The target is a DUF3368 domain-containing protein from Verrucomicrobiota, possibly a single domain of it.

Target sequence: MMVVSDTSPLTALLTVGEAGLLPRLFTEVVIPEAVQAELSRSHPQLPDWLRVRAVGDRHQVSRFAEIVDAGEAEAIALAQELHADRLLMDERLGRRLAAQQGLRVVGLLGVVLLARQQRLIPSARALLERLDREAGMYLAEDVRETALRAVGE

Starting minibinder sequence: EEEEFEIFEITYEEAEELLEELKDSDNPFEIIAKEMQFINRKQEKLGEPSEEFQLIFMFLIELLDELNDEILEER

Every structure and outcome here is a computed prediction, not an assay result.

The variant with tyrosine 12 to methionine, in the binder's first helix, is predicted to preserve affinity. Tyr12 lies against the target's Arg104 and hydrogen-bonds to it, whereas methionine makes no lasting contact. That interaction appears dispensable, but removing it gains nothing, and the starting design stays.

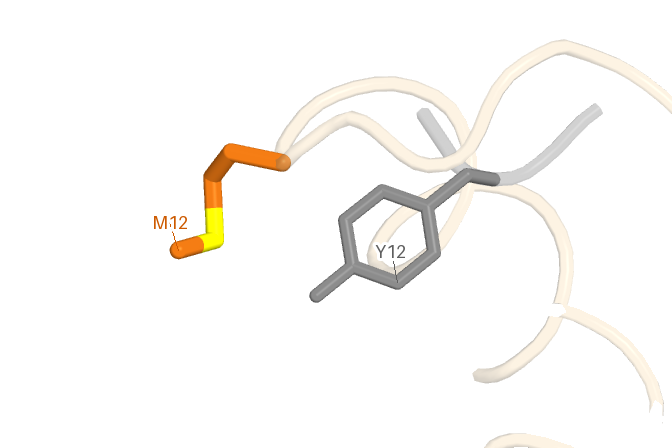
Tyrosine 12 to methionine, with the old binder laid onto the new pose, the old side chain gray and the new one orange; target residues, blue in close-ups, are too distant to be drawn. The close-ups each come from a single predicted structure, whose polar contacts are dashed; the text counts only contacts that most of the models share.

Against the best design so far, the isoleucine 71 to asparagine variant, in the third helix, is predicted to bind more weakly. Ile71 rests on the target's Ala140, while asparagine only grazes Ala140, Asp142 and Val143. A nonpolar side chain probably covers the alanine better than an amide does. Isoleucine stays.

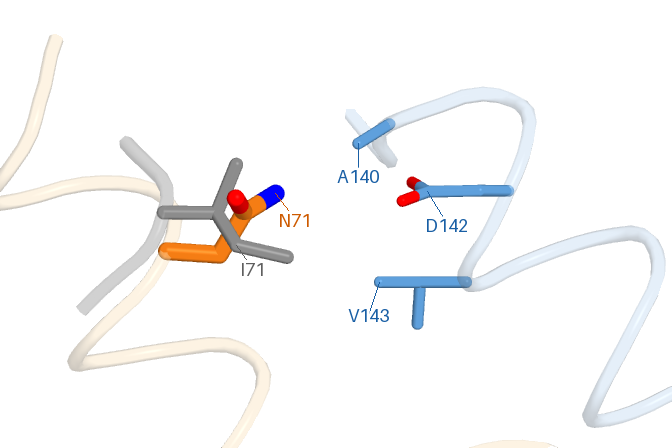
Isoleucine 71 to asparagine, with target Ala140, Asp142 and Val143.

With leucine 64 to glutamine applied, also in the third helix, predicted binding is greatly reduced. Leu64 sits among the target's Leu109, Val143, Thr146 and Ala147, and with glutamine the binder has no reliable placement. Burying an amide in this mostly nonpolar pocket likely costs it water without supplying enough hydrogen-bond partners. Leucine stays.

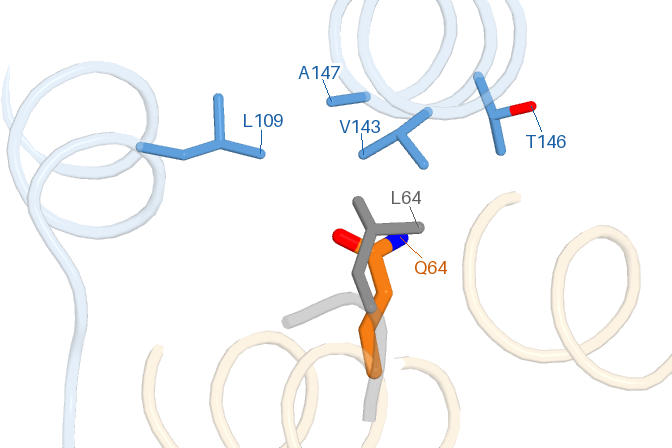
Leucine 64 to glutamine, with target Leu109, Val143, Thr146 and Ala147.

The leucine 64 to methionine variant is predicted to lower affinity. Methionine still meets the target's Val143, Thr146 and Ala147 but loses Leu109, and the binder's Asn68 comes off target Leu139. Nonpolar character seems enough to hold the pose, while leucine's branched shape probably fills the pocket better. The replacement is dropped.

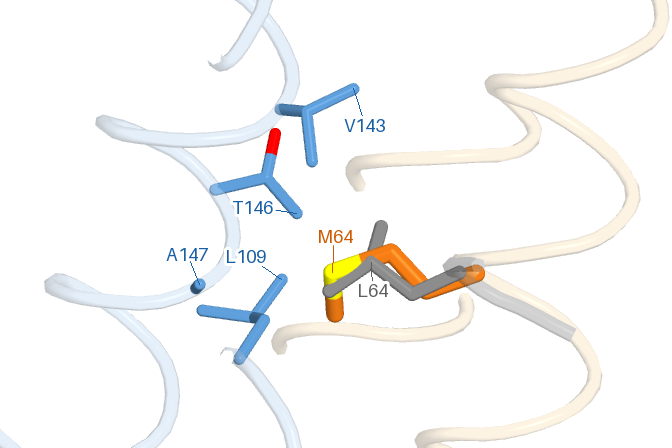
Leucine 64 to methionine, with target Leu109, Val143, Thr146 and Ala147.

With glutamine 54 to asparagine, methionine 58 to glutamine and aspartate 69 to tyrosine, all in the third helix, the variant is expected to bind more weakly than the best design so far. Asn54 gains a hydrogen bond to the target's Gln117. Gln58 keeps only target Leu114, giving up Met1 and Arg86. Tyr69 hydrogen-bonds to target Asp90 and lies against Arg92 and Arg95, but loses aspartate's salt bridge to Arg95. The lost packing and charge pairing may outweigh the new bonds. None is kept.

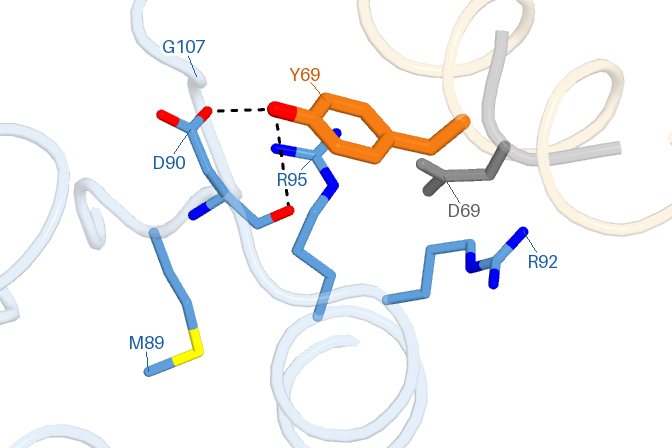
Aspartate 69 to tyrosine, with target Met89, Asp90, Arg92, Arg95 and Gly107.

With asparagine 40 to glutamine in the second helix, plus phenylalanine 59 to tyrosine and isoleucine 71 to phenylalanine in the third, predicted binding is reduced. The longer Gln40 reaches a hydrogen bond with the target's Gln117. Tyr59 only brushes target Arg104, where phenylalanine packed, and Phe71 still rests on Ala140. The binder's Phe57 also loses target Leu114. Looser packing may be responsible, but no single replacement can be blamed, and all are dropped.

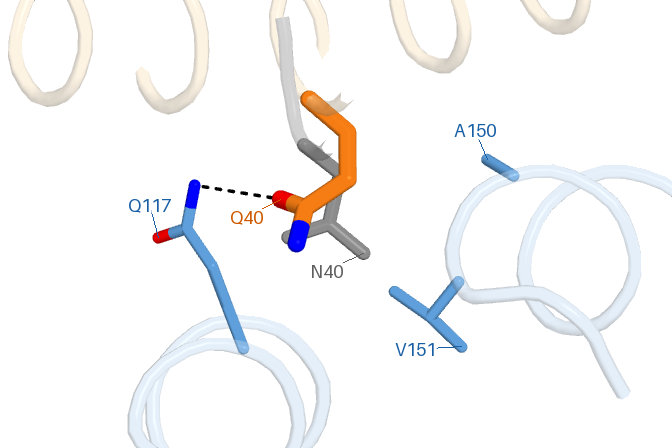
Asparagine 40 to glutamine, with target Gln117, Ala150 and Val151.

The variant with phenylalanine 29 to leucine, glutamine 54 to lysine and methionine 58 to phenylalanine is predicted to lower affinity. In the second helix, Phe29 covers the target's Asp142, Val143 and Thr146, while leucine keeps only Asp142. Position 54 remains marginal. Phe58 adds target Phe26 and Val106 to methionine's partners, but the binder's Leu64 loses target Thr146. Extra contact in one patch may not offset a loss in another. The starting design stays.

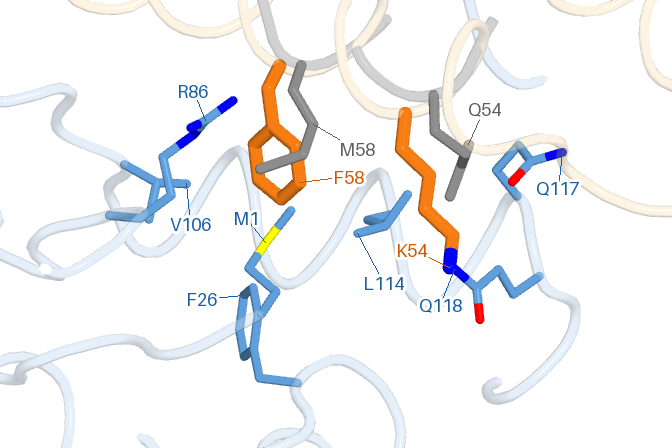
Methionine 58 to phenylalanine and glutamine 54 to lysine, with target Met1, Phe26, Arg86, Val106, Leu114, Gln117 and Gln118.

Compared with the best design so far, the phenylalanine 29 to asparagine variant is modelled as a weaker binder. Asparagine holds only the target's Thr146, losing Asp142 and Val143, and the binder's Leu64 loses Val143 too. A small polar group probably covers this target helix poorly. Phenylalanine stays.

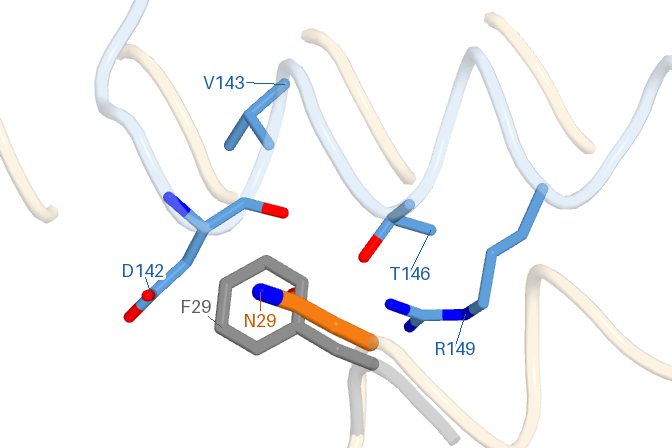
Phenylalanine 29 to asparagine, with target Asp142, Val143, Thr146 and Arg149.

With leucine 18 to alanine applied, in the first helix, predicted binding is enhanced. Neither side chain holds a contact with the target, and the binder's Phe57 even loses target Leu113, so the contacts do not explain the gain. An effect on how the binder's own helices settle is possible. This variant becomes the best design so far.

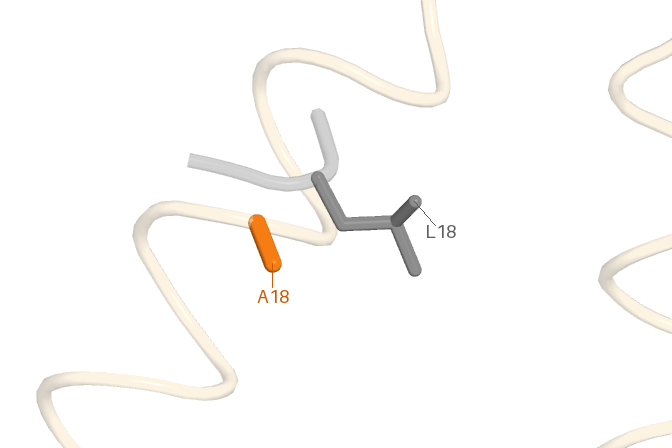
Leucine 18 to alanine, with no target residue near enough to be drawn.

The variant with glutamate 30 to glutamine, leucine 64 to glutamate and aspartate 69 to tryptophan is predicted to lower affinity sharply. Glu30 only skims the target's Arg149, but Leu64 fills the nonpolar pocket and Asp69 pairs with target Arg95. The variant has no dependable pose. A charge in the pocket and the loss of that salt bridge are both plausible causes, and nothing is carried forward.

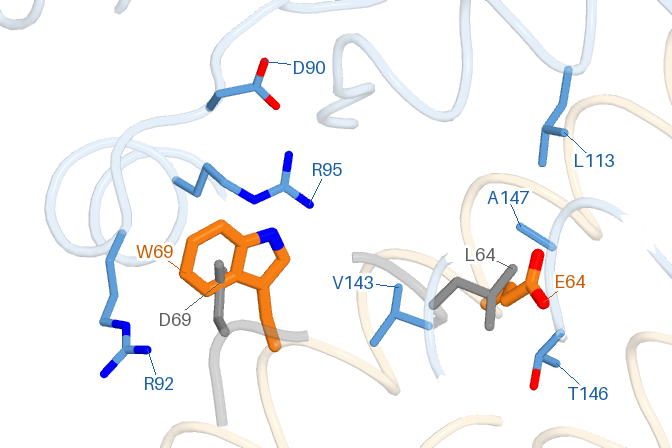
Leucine 64 to glutamate and aspartate 69 to tryptophan, with target Asp90, Arg92, Arg95, Leu113, Val143, Thr146 and Ala147.

Against the best design so far, the variant with glutamate 62 to histidine, leucine 64 to phenylalanine and aspartate 65 to lysine is expected to bind far more weakly. Glu62 forms a salt bridge with the target's Arg104, and Asp65 lies against Arg95. No trustworthy pose emerges. Removing both acids and putting a positive charge near an arginine could hurt, as could crowding the pocket with a ring. All are dropped.

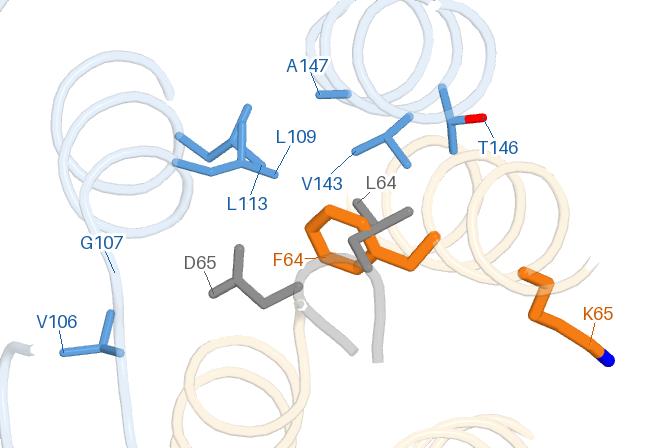
Leucine 64 to phenylalanine and aspartate 65 to lysine, with the variant laid onto the earlier design's pose beside target Val106, Gly107, Leu109, Leu113, Val143, Thr146 and Ala147.

With phenylalanine 29 to leucine applied alone, binding is presumably maintained, as modelled. Leucine keeps the target's Asp142 and Thr146 and loses Val143. Read alongside the asparagine variant, this suggests that the site needs nonpolar bulk but not necessarily a ring. The binder's Ile32 and Ala33 lose their contacts with target Thr146 and Arg149 here too, so those losses alone are unlikely to explain earlier declines. Phe29 stays.

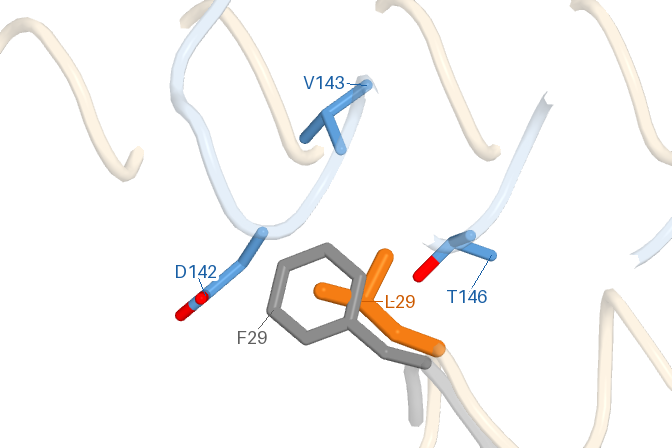
Phenylalanine 29 to leucine, with target Asp142, Val143 and Thr146.

The variant with only leucine 64 to glutamate is predicted to lower affinity sharply. Leucine's packing against the target's Leu109, Val143 and Thr146 gives way to an uncertain pose. As with glutamine, burying a polar group is the likely cost, and this replacement alone could account for the earlier combination containing it. Leucine stays.

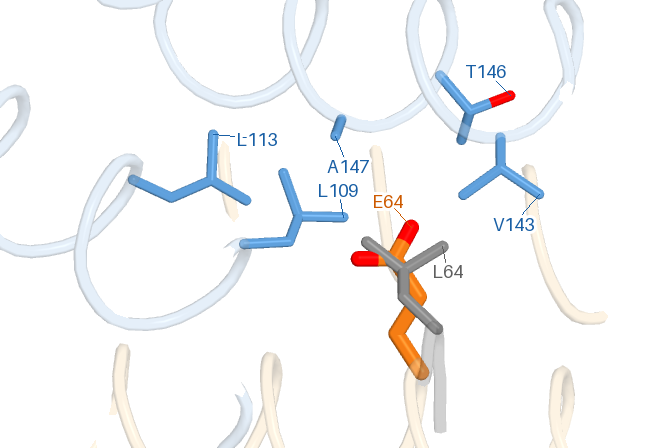
Leucine 64 to glutamate, with target Leu109, Leu113, Val143, Thr146 and Ala147.

With glutamate 44 to aspartate, methionine 58 to tyrosine and phenylalanine 59 to leucine, the variant is predicted to bind more tightly than the best design so far. Asp44, in the second helix, keeps the salt bridge to the target's Arg119. Tyr58 meets target Met1, Arg86 and Leu114 as methionine did, and Leu59, like phenylalanine in this background, only brushes Arg104. The binder's Met36 and Phe57 both gain target Leu113, suggesting snugger seating, though no one replacement can be credited. All three are carried forward.

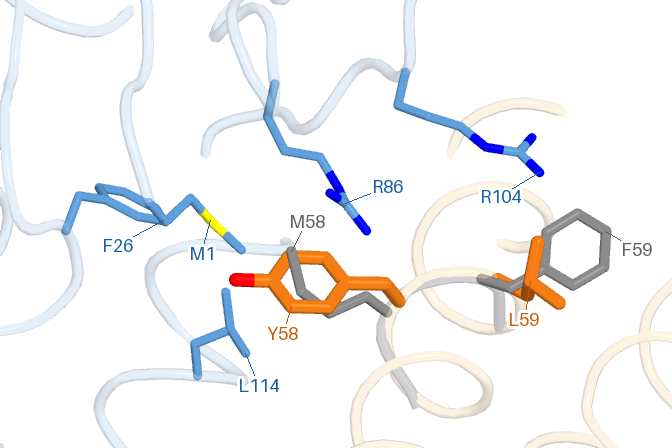
Methionine 58 to tyrosine and phenylalanine 59 to leucine, with target Met1, Phe26, Arg86, Arg104 and Leu114.

With asparagine 68 to lysine applied, in the third helix, predicted binding is greatly reduced. Asn68 hydrogen-bonds to the target's backbone at Tyr138 and Ala140 and packs against Leu139 and Val143. Lysine lies against target Leu109 and Val143 but makes neither bond. The binder's Glu30 gains a salt bridge to target Arg149, while Glu16 loses one to Arg104. The short amide probably anchors the target loop in a way lysine cannot. Asparagine stays.

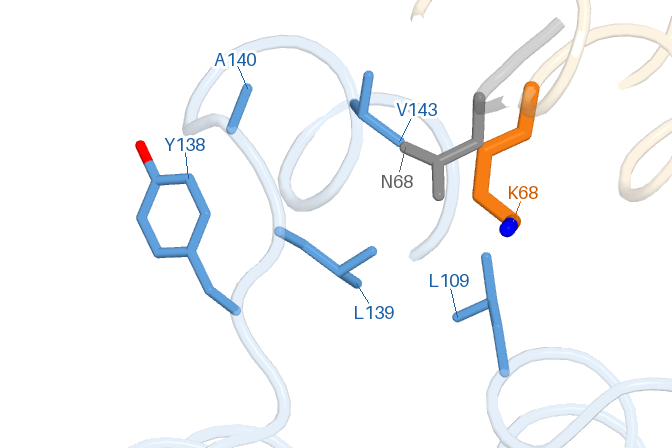
Asparagine 68 to lysine, with target Leu109, Tyr138, Leu139, Ala140 and Val143.

The variant with isoleucine 7 to lysine, alanine 33 to glutamate and asparagine 68 to aspartate is predicted to preserve affinity. Position 7, in a binder loop, stays clear of the target. Glu33, in the second helix, adds a salt bridge to target Arg149. Asp68 retains asparagine's packing and the backbone bond to target Ala140, losing the one to Tyr138. Its similar shape probably suits the site, although the new salt bridge could mask a cost. None is adopted.

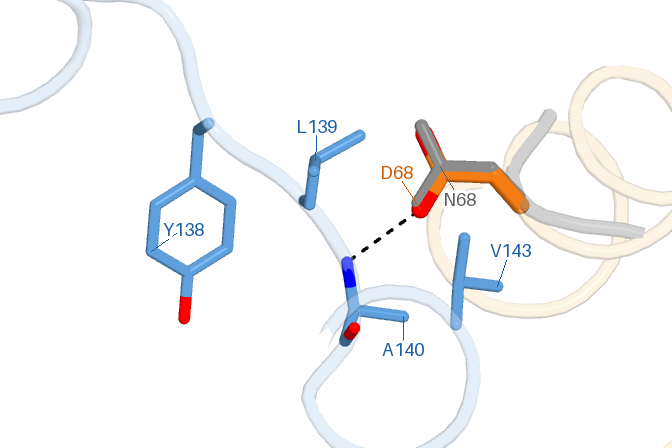
Asparagine 68 to aspartate, with target Tyr138, Leu139, Ala140 and Val143.

Against the best design so far, the asparagine 68 to valine variant is predicted to bind far more weakly. Valine touches only the target's Val143, and its side chain cannot hydrogen-bond. Since lysine also loses both backbone bonds while aspartate keeps one, bonding to this loop appears to matter more than small size. Asparagine stays.

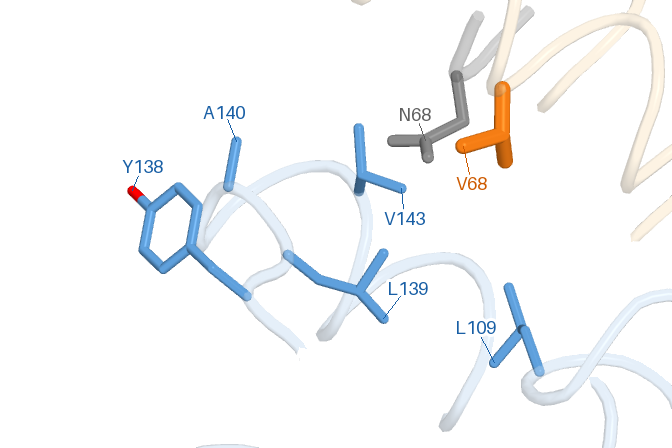
Asparagine 68 to valine, with target Leu109, Tyr138, Leu139, Ala140 and Val143.

With phenylalanine 29 to tyrosine, leucine 64 to phenylalanine and glutamate 73 to asparagine applied, predicted binding falls steeply. Phe29 and Leu64 share the target's Val143 and Thr146, and Glu73, near the binder's end, pairs with target Arg92. The variant cannot be placed reliably. Both variants containing Phe64 end this way, which suggests crowding, but that replacement is never tested alone. All are dropped.

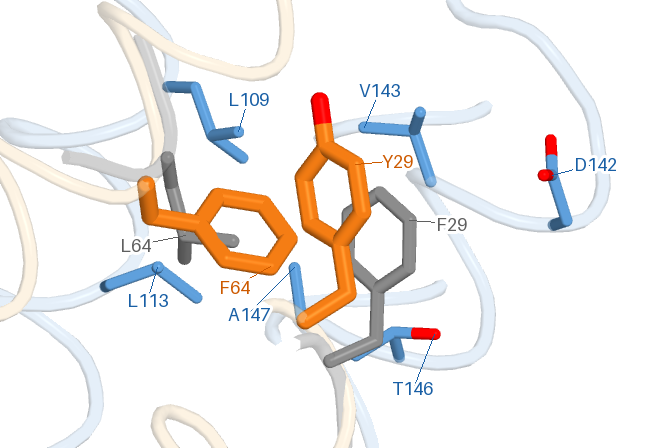
Leucine 64 to phenylalanine and phenylalanine 29 to tyrosine, with target Leu109, Leu113, Asp142, Val143, Thr146 and Ala147.

The variant with phenylalanine 29 to leucine, aspartate 44 to glutamate and asparagine 68 to phenylalanine is predicted to lower affinity sharply. Its pose is too uncertain for contacts to be read. Leu29 is tolerated earlier, and Glu44 pairs with the target's Arg119 in the starting design, so suspicion falls on Phe68, a bulky ring unable to make asparagine's bonds to the target backbone. None is kept.

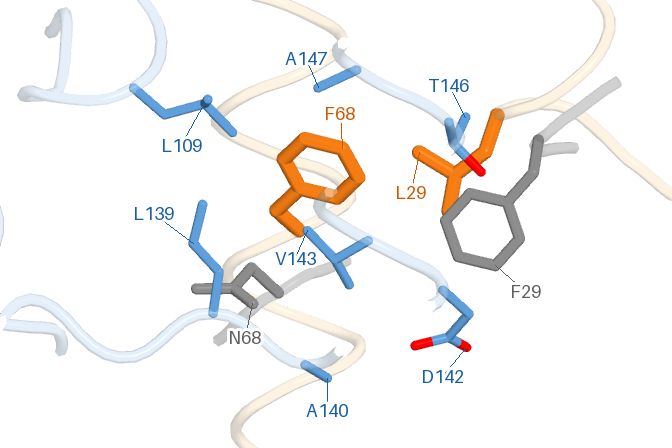
Asparagine 68 to phenylalanine and phenylalanine 29 to leucine, with target Leu109, Leu139, Ala140, Asp142, Val143, Thr146 and Ala147.

The best design overall carries leucine 18 to alanine, glutamate 44 to aspartate, methionine 58 to tyrosine and phenylalanine 59 to leucine. It is predicted to bind far better than the start, with a confidently modelled interface.

Final sequence: EEEEFEIFEITYEEAEEALEELKDSDNPFEIIAKEMQFINRKQDKLGEPSEEFQLIFYLLIELLDELNDEILEER

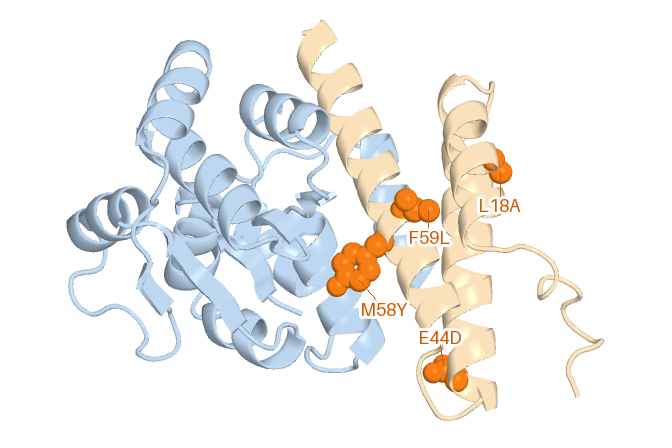
The final complex, with the target pale blue, the binder pale orange and the side chains that differ from the start as orange spheres.

The predictions favor a binder whose second and third helices present a nonpolar center, with two especially sensitive positions. Position 64 wants leucine in the pocket formed by target Leu109, Val143 and Thr146. Position 68 wants a short side chain that hydrogen-bonds to the target backbone at Tyr138 and Ala140, with asparagine the best supported.

Around these, the predictions favor phenylalanine or leucine at 29 and isoleucine at 71. The binder's Met36, Phe57, Tyr58 and Ile61 cover the target's Leu113 and Leu114, and acids at 16, 44, 62, 69 and 73 pair with target Arg104, Arg119, Arg95 and Arg92, although none of these residues is tested alone. Alanine is favored over leucine at 18, away from the interface.

The predictions disfavor glutamine, glutamate, methionine and probably phenylalanine at 64, side chains at 68 that lose the backbone bonds, and asparagine at 29 or 71. New contacts elsewhere do not appear to compensate for disturbing 64 or 68.